The binder covers a patch of recombination protein RecR where a helix, exposing both nonpolar and acidic side chains, lies beside a stretch of loops and short helical turns. An 80-residue minibinder, it lays the face of a β-sheet across this surface. All structures and changes in binding described here are computational predictions, not observations.

Target sequence: MSGHAGAVSDLVDQLSKLPGIGRKSAERLAFHLLRVHEDEALALASAIRRVRTDVRYCSVCYNLSETELCRICSDPKRDATRLCVVEQPRDLLSLDASGVYSGLYHVLLGRIAPLDGITPDQLTIDSLVERVRTGNFSEIIMATNPTVEGDGTSLYLSNLMQEFPVEITRLARGITSGSVLEYANREIIADALTGRQRL

Starting binder: MSNIKELTIRAKDEDGKPVAVIYVGKDEAEDKYIIMMFFQEDKGKKPSDPEQKKVTEEELEEIIEDIKKNAKKLGIKIEE

The two are predicted to dock like this:
């Protein structure tokens, strides 16, 4: 039985479920939240609530957004003839933070990985294909992560769209195999975009 | 086979119509190969879900040999 009040015990239990947070760390965080000014503690609770209630997927590209269209899809200065395909919203953030890409994005929300139970119908692939079929894109840049599944997903998509009047390219090998785009620095991302190769 | 890093196999029927694409890559972390198989279906049919296997090098060699044997029996051409 815990020696803590029920509410404190519940908080410790919930924090312990977070990746990288053990019970000792969860206890430290819980007692910190008990100790700080109420406004500060409740701001954390409010932030957690807002993430779960106000964040949605962009209706066009499936980037994270608080509005129907994300900031990129609603930006008229973007090059609407280029589309960069990524696995997750965080990959989009990393690529866009580099400052060297001015086109649009499409977020798959994963990759094809049947061993993990992830099939194409669970991803935004149908929306991507229809968006490219009906749009005016001249180039589709495959920026899935450099893993076997990411490469396989890009190959699958390339085959689905091979008859479309678009050039399909893949990021160059400047990004280390097995890396997540999220952690690549700006210089590495810029080199991969500049050296992209036709699929 | 021991030096395979990536391999793409494109299977086509006798008319040149795509039947399947098999992508093989090496998982360096586990010293194994990952095989991804993408199937094409006739017009109007729902395509089969992709398949994935994680195999040893020896198993990969057996699978590739079986693919070549079955393709010959079914009149399917293999392109690498």

Residues numbered above 100 belong to the target, and all others named belong to the binder. Each round mutates the incumbent, the best design so far.

## Round 1: position 52

Methionine in place of Gln52 is predicted to destabilize the complex and is dropped. Methionine still touches Pro114 and Leu115 but loses glutamine's hydrogen bonds to Glu149 and the Leu115 backbone. That loss may matter here, although the binder's Met36 also withdraws from Val148 and Glu149.

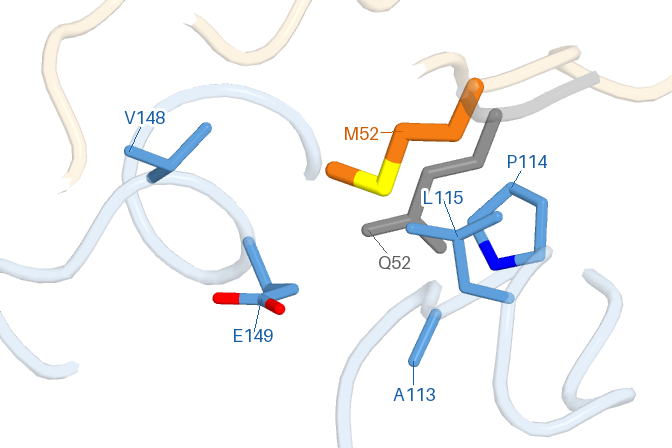
Methionine (orange) in place of Gln52 (gray), with target Pro114, Leu115 and Glu149 (blue). These views use one predicted model apiece and draw its polar contacts as dashes; the text counts only contacts that most of the models share.

## Round 2: position 25

Arginine in place of Gly25 is predicted to stabilize the complex, giving a new incumbent. Glycine only grazes Val148. Arginine lies against Thr147 and Val148, forms a salt bridge with Asp151, and hydrogen-bonds to Ser177 and the Pro146 backbone. These gains apparently outweigh repulsion from nearby Arg173.

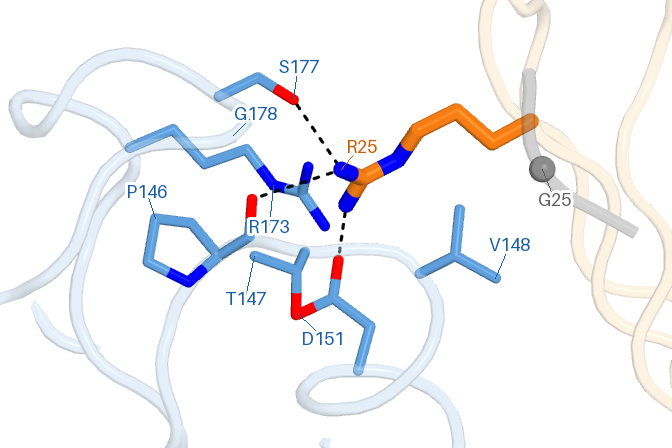
Arginine in place of Gly25, with target Pro146, Asp151, Arg173 and Ser177.

## Round 3: positions 6, 38 and 47

Tyrosine in place of Glu6, leucine in place of Phe38 and glutamine in place of Pro47 are predicted to destabilize the complex greatly, so the incumbent stands. Position 6 trades its salt bridge with Arg173 for contact with Val148, Asn185 and Glu187. Position 38 loses Asn159, position 47 loses Leu160, and the binder shifts. No single mutation can be blamed.

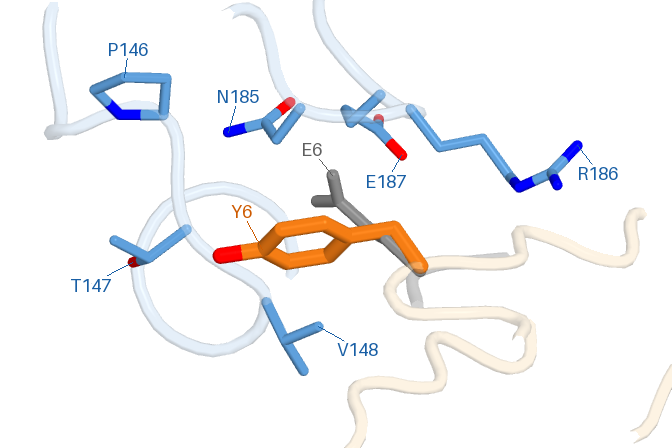
Tyrosine in place of Glu6, with target Val148, Asn185 and Glu187 and the old binder overlaid on the new pose.

## Round 4: positions 17, 21 and 52

Strong destabilization is predicted for tyrosine in place of Lys17, leucine in place of Val21 and valine in place of Gln52, and all are discarded. No reliable bound arrangement emerges. The new side chains cannot reproduce Lys17's salt bridge with Glu163 or Gln52's hydrogen bond to Glu149, which may contribute.

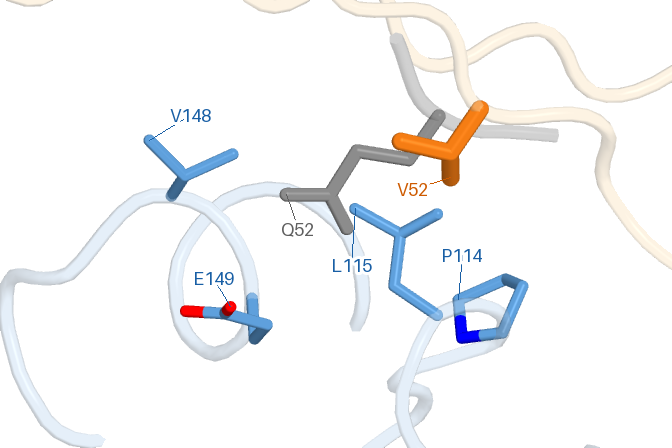
Valine in place of Gln52, with target Pro114, Leu115 and Glu149.

## Round 5: positions 25 and 36

Glutamine in place of Arg25, with aspartate in place of Met36, is predicted to destabilize the complex severely, and neither is kept. The binder's placement becomes uncertain. Plausibly, the pair both removes the salt bridge to Asp151 and brings a negative charge to where methionine met Pro114 and the acidic Glu149.

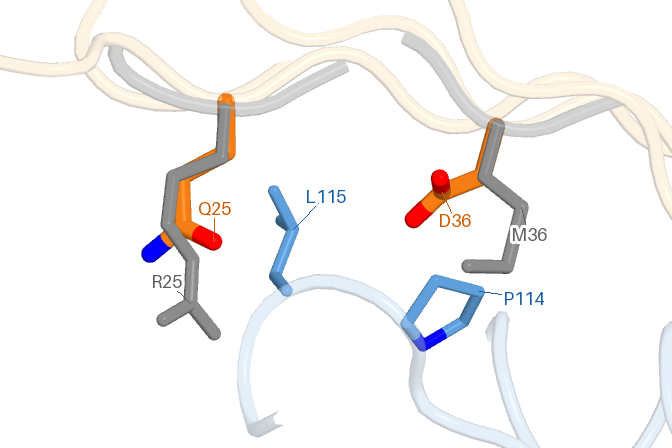
Glutamine in place of Arg25 and aspartate in place of Met36, with target Pro114 and Leu115 and the old binder overlaid on the new pose.

## Round 6: positions 23, 47 and 49

Glutamate in place of Tyr23, tryptophan in place of Pro47 and tyrosine in place of Asp49 leave predicted stability about the same, and the incumbent stays. Glu23 loses Leu155 and sits near the like-charged Asp151, while Trp47 adds contact with Asn159 and Tyr49 with Asp121. Losses and gains may cancel.

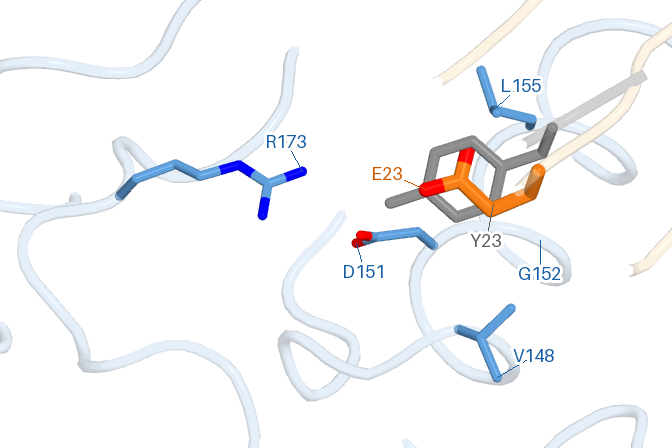
Glutamate in place of Tyr23, with target Val148, Asp151 and Leu155.

## Round 7: positions 23 and 50

Lysine in place of Tyr23 and tyrosine in place of Pro50 are predicted to destabilize the complex sharply and are rejected. In the incumbent, Tyr23 hydrogen-bonds to Asp151, and Pro50 nestles among Ile112, Pro120 and Tyr156. A bulky ring may not fit the proline's niche, but the new contacts are too uncertain to tell.

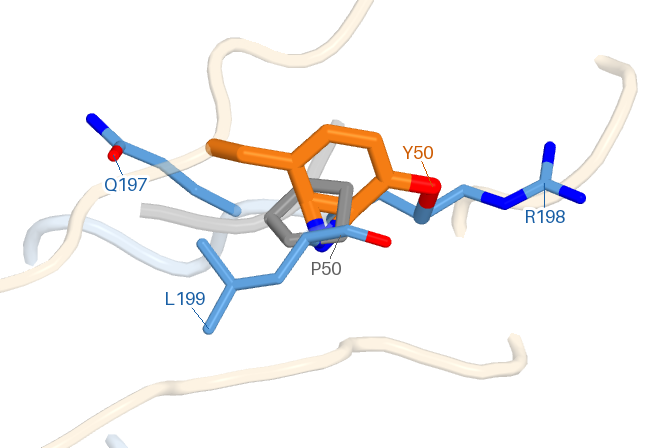
Tyrosine in place of Pro50, with target Gln197, Arg198 and Leu199 and the old binder overlaid on the new pose.

## Round 8: positions 17, 46 and 52

Together, asparagine in place of Lys17, valine in place of Lys46 and phenylalanine in place of Gln52 are predicted to destabilize the complex greatly, and none is retained. They remove the groups that pair with Glu163, Asp126 and Glu149, respectively. Without a dependable bound structure, that explanation remains tentative.

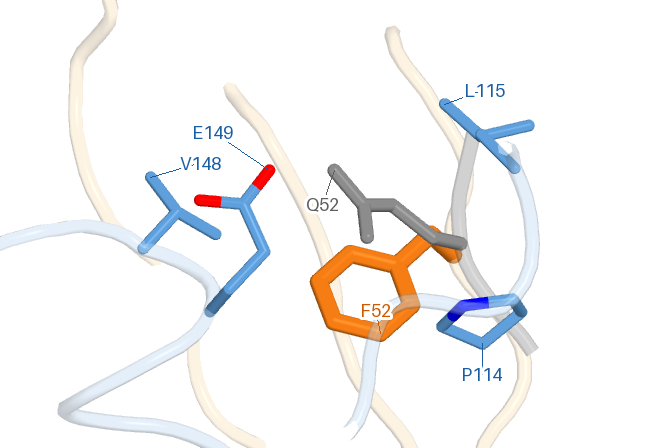
Phenylalanine in place of Gln52, with target Pro114, Leu115 and Glu149.

## Round 9: positions 36 and 52

Phenylalanine in place of Met36 and leucine in place of Gln52 are predicted to stabilize the complex, and both enter the incumbent. Phe36 keeps methionine's contacts with Pro114, Glu149 and Gly152 and also reaches Ile112. Leu52 gives up the hydrogen bond to Glu149 but rests against it, Pro114 and Leu115. Better nonpolar packing probably compensates, though neither mutation can be credited alone.

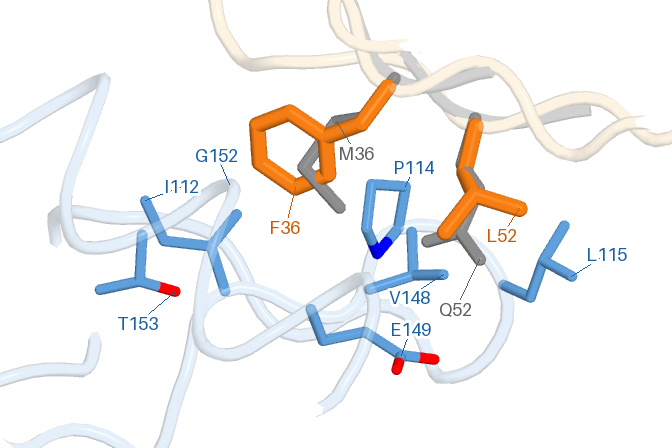
Phenylalanine in place of Met36 and leucine in place of Gln52, with target Ile112, Pro114, Leu115 and Glu149.

## Round 10: position 49

Glutamate in place of Asp49 is predicted to be roughly neutral and is not adopted. It keeps contact with Thr119 but loses Pro120, and the binder's Lys46 parts from Asp126. Neither interaction seems essential.

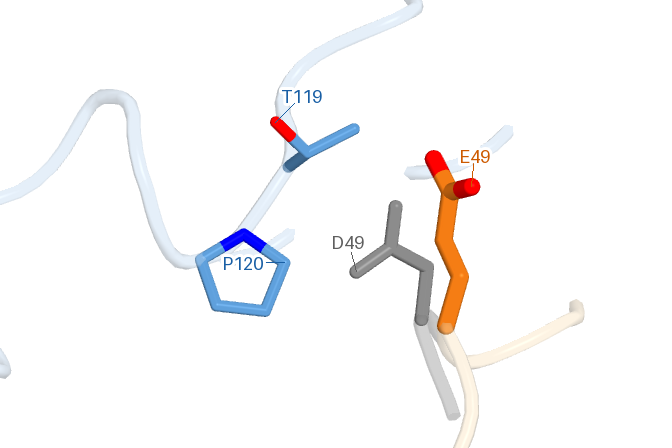
Glutamate in place of Asp49, with target Thr119 and Pro120.

## Round 11: positions 25, 38 and 50

A large destabilization is predicted with valine in place of Arg25, arginine in place of Phe38 and valine in place of Pro50, so the incumbent holds. The binder cannot be placed reliably. Possible causes include losing Arg25's polar network and forcing a charge against Leu155 and Tyr156, where Phe38 lay.

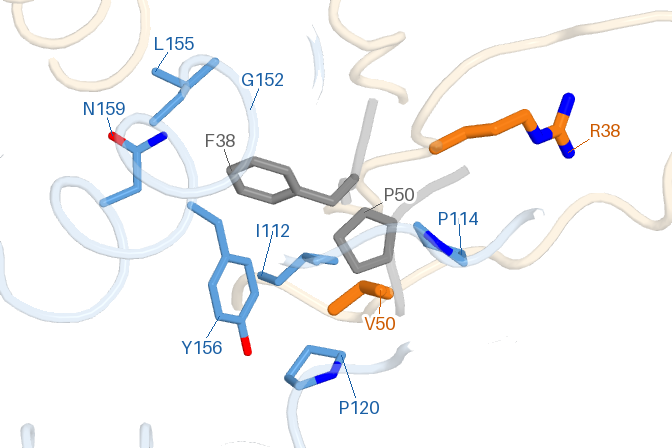
Valine in place of Pro50 and arginine in place of Phe38, with target Ile112, Pro120, Leu155 and Tyr156.

## Round 12: positions 40, 48 and 69

Methionine in place of Gln40, threonine in place of Ser48 and glutamate in place of Lys69 are predicted to stabilize the complex, and all carry forward. Met40 settles against Asn159, which glutamine only brushed, and the binder's Gly44 backbone gains a hydrogen bond to Gln162. Position 48 still just skims Tyr156, and position 69 has no lasting target contact. The gains may outweigh losses elsewhere, including Phe36's contact with Pro114, but each mutation's share is unknown.

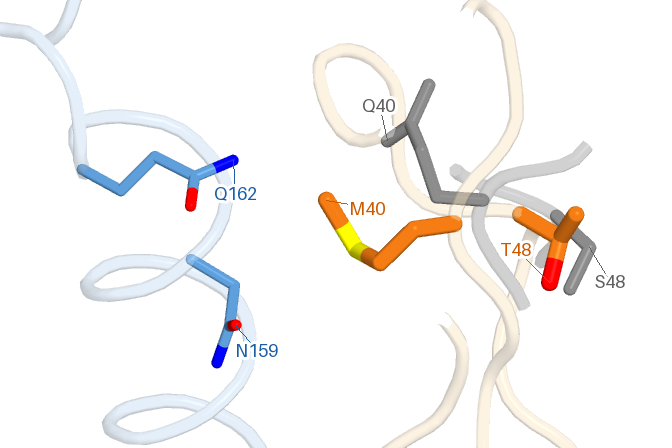
Methionine in place of Gln40 and threonine in place of Ser48, with target Asn159 and Gln162.

## Round 13: position 51

With threonine in place of Glu51, predicted stability is essentially unchanged, and the incumbent remains. Either side chain scarcely reaches Pro114, which suggests a peripheral position.

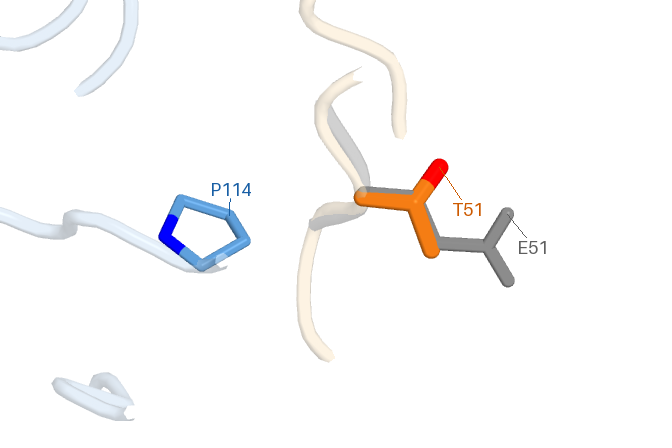
Threonine in place of Glu51, with target Pro114.

## Round 14: position 52

Valine in place of Leu52 is predicted neither to stabilize nor to destabilize the complex appreciably, so leucine stays. The shorter side chain loses Glu149 but retains Pro114 and Leu115, which appears sufficient in this design.

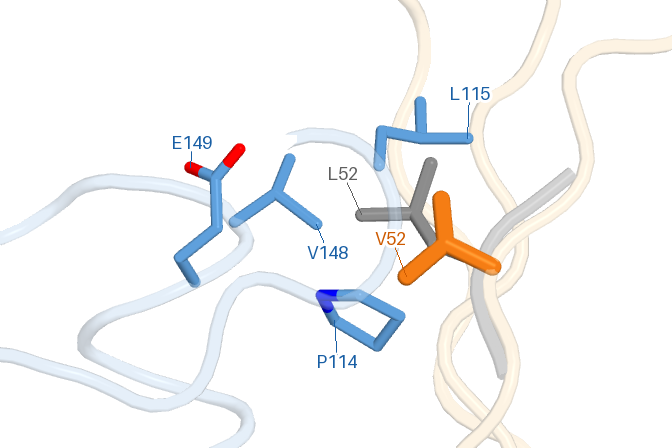
Valine in place of Leu52, with target Pro114, Leu115 and Glu149.

## Round 15: positions 21 and 34

Methionine in place of Val21 and tryptophan in place of Ile34 make little difference to predicted stability and are set aside. Position 21 remains at the fringe, near Asn159. Trp34 keeps Val148 and adds Leu115, and the contacts do not explain why this brings no gain.

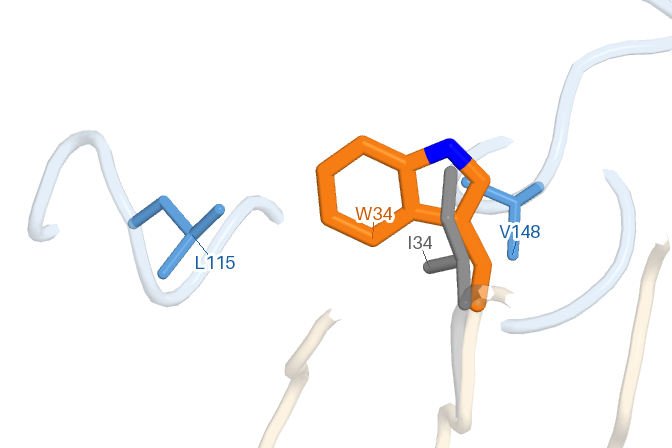
Tryptophan in place of Ile34, with target Leu115 and Val148.

## The resulting interface

The best design is the incumbent from round 12, carrying Arg25, Phe36, Met40, Thr48, Leu52 and Glu69. It is predicted to form a far more stable complex than the starting binder.

Final binder: MSNIKELTIRAKDEDGKPVAVIYVRKDEAEDKYIIFMFFMEDKGKKPTDPELKKVTEEELEEIIEDIKENAKKLGIKIEE

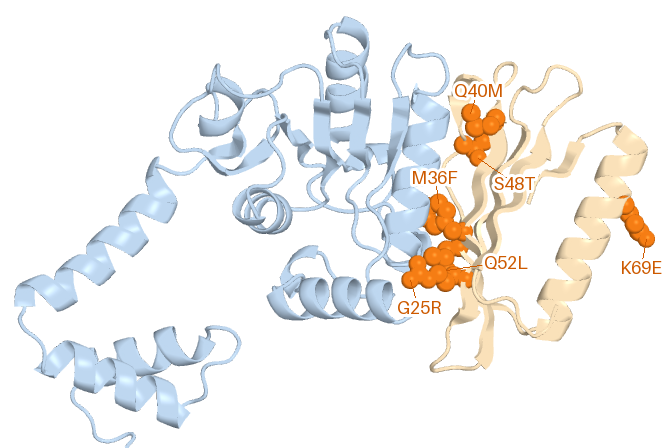
The final complex, with the target pale blue, the binder pale orange and the mutated side chains as orange spheres.

The predictions favor a nonpolar binder face with a polar anchor. Arg25 supplies the anchor, pairing with the target's Asp151 and hydrogen-bonding to Ser177 and the Pro146 backbone. Tyr23 also bonds to Asp151, though it appears replaceable in some settings. The favored face has aromatic rings at positions 36 and 38 along the target helix, a compact proline at 50 among Ile112, Pro120 and Tyr156, and methionine at 40 against Asn159. Alongside Phe36, either leucine or valine at 52 covers Pro114 and Leu115.

The predictions argue against shortening Arg25, placing charge at 36 or 38, replacing Pro50, or removing Lys17, although each warning rests on combined mutations. The changes tried at positions 21, 34, 49 and 51 offer no predicted advantage.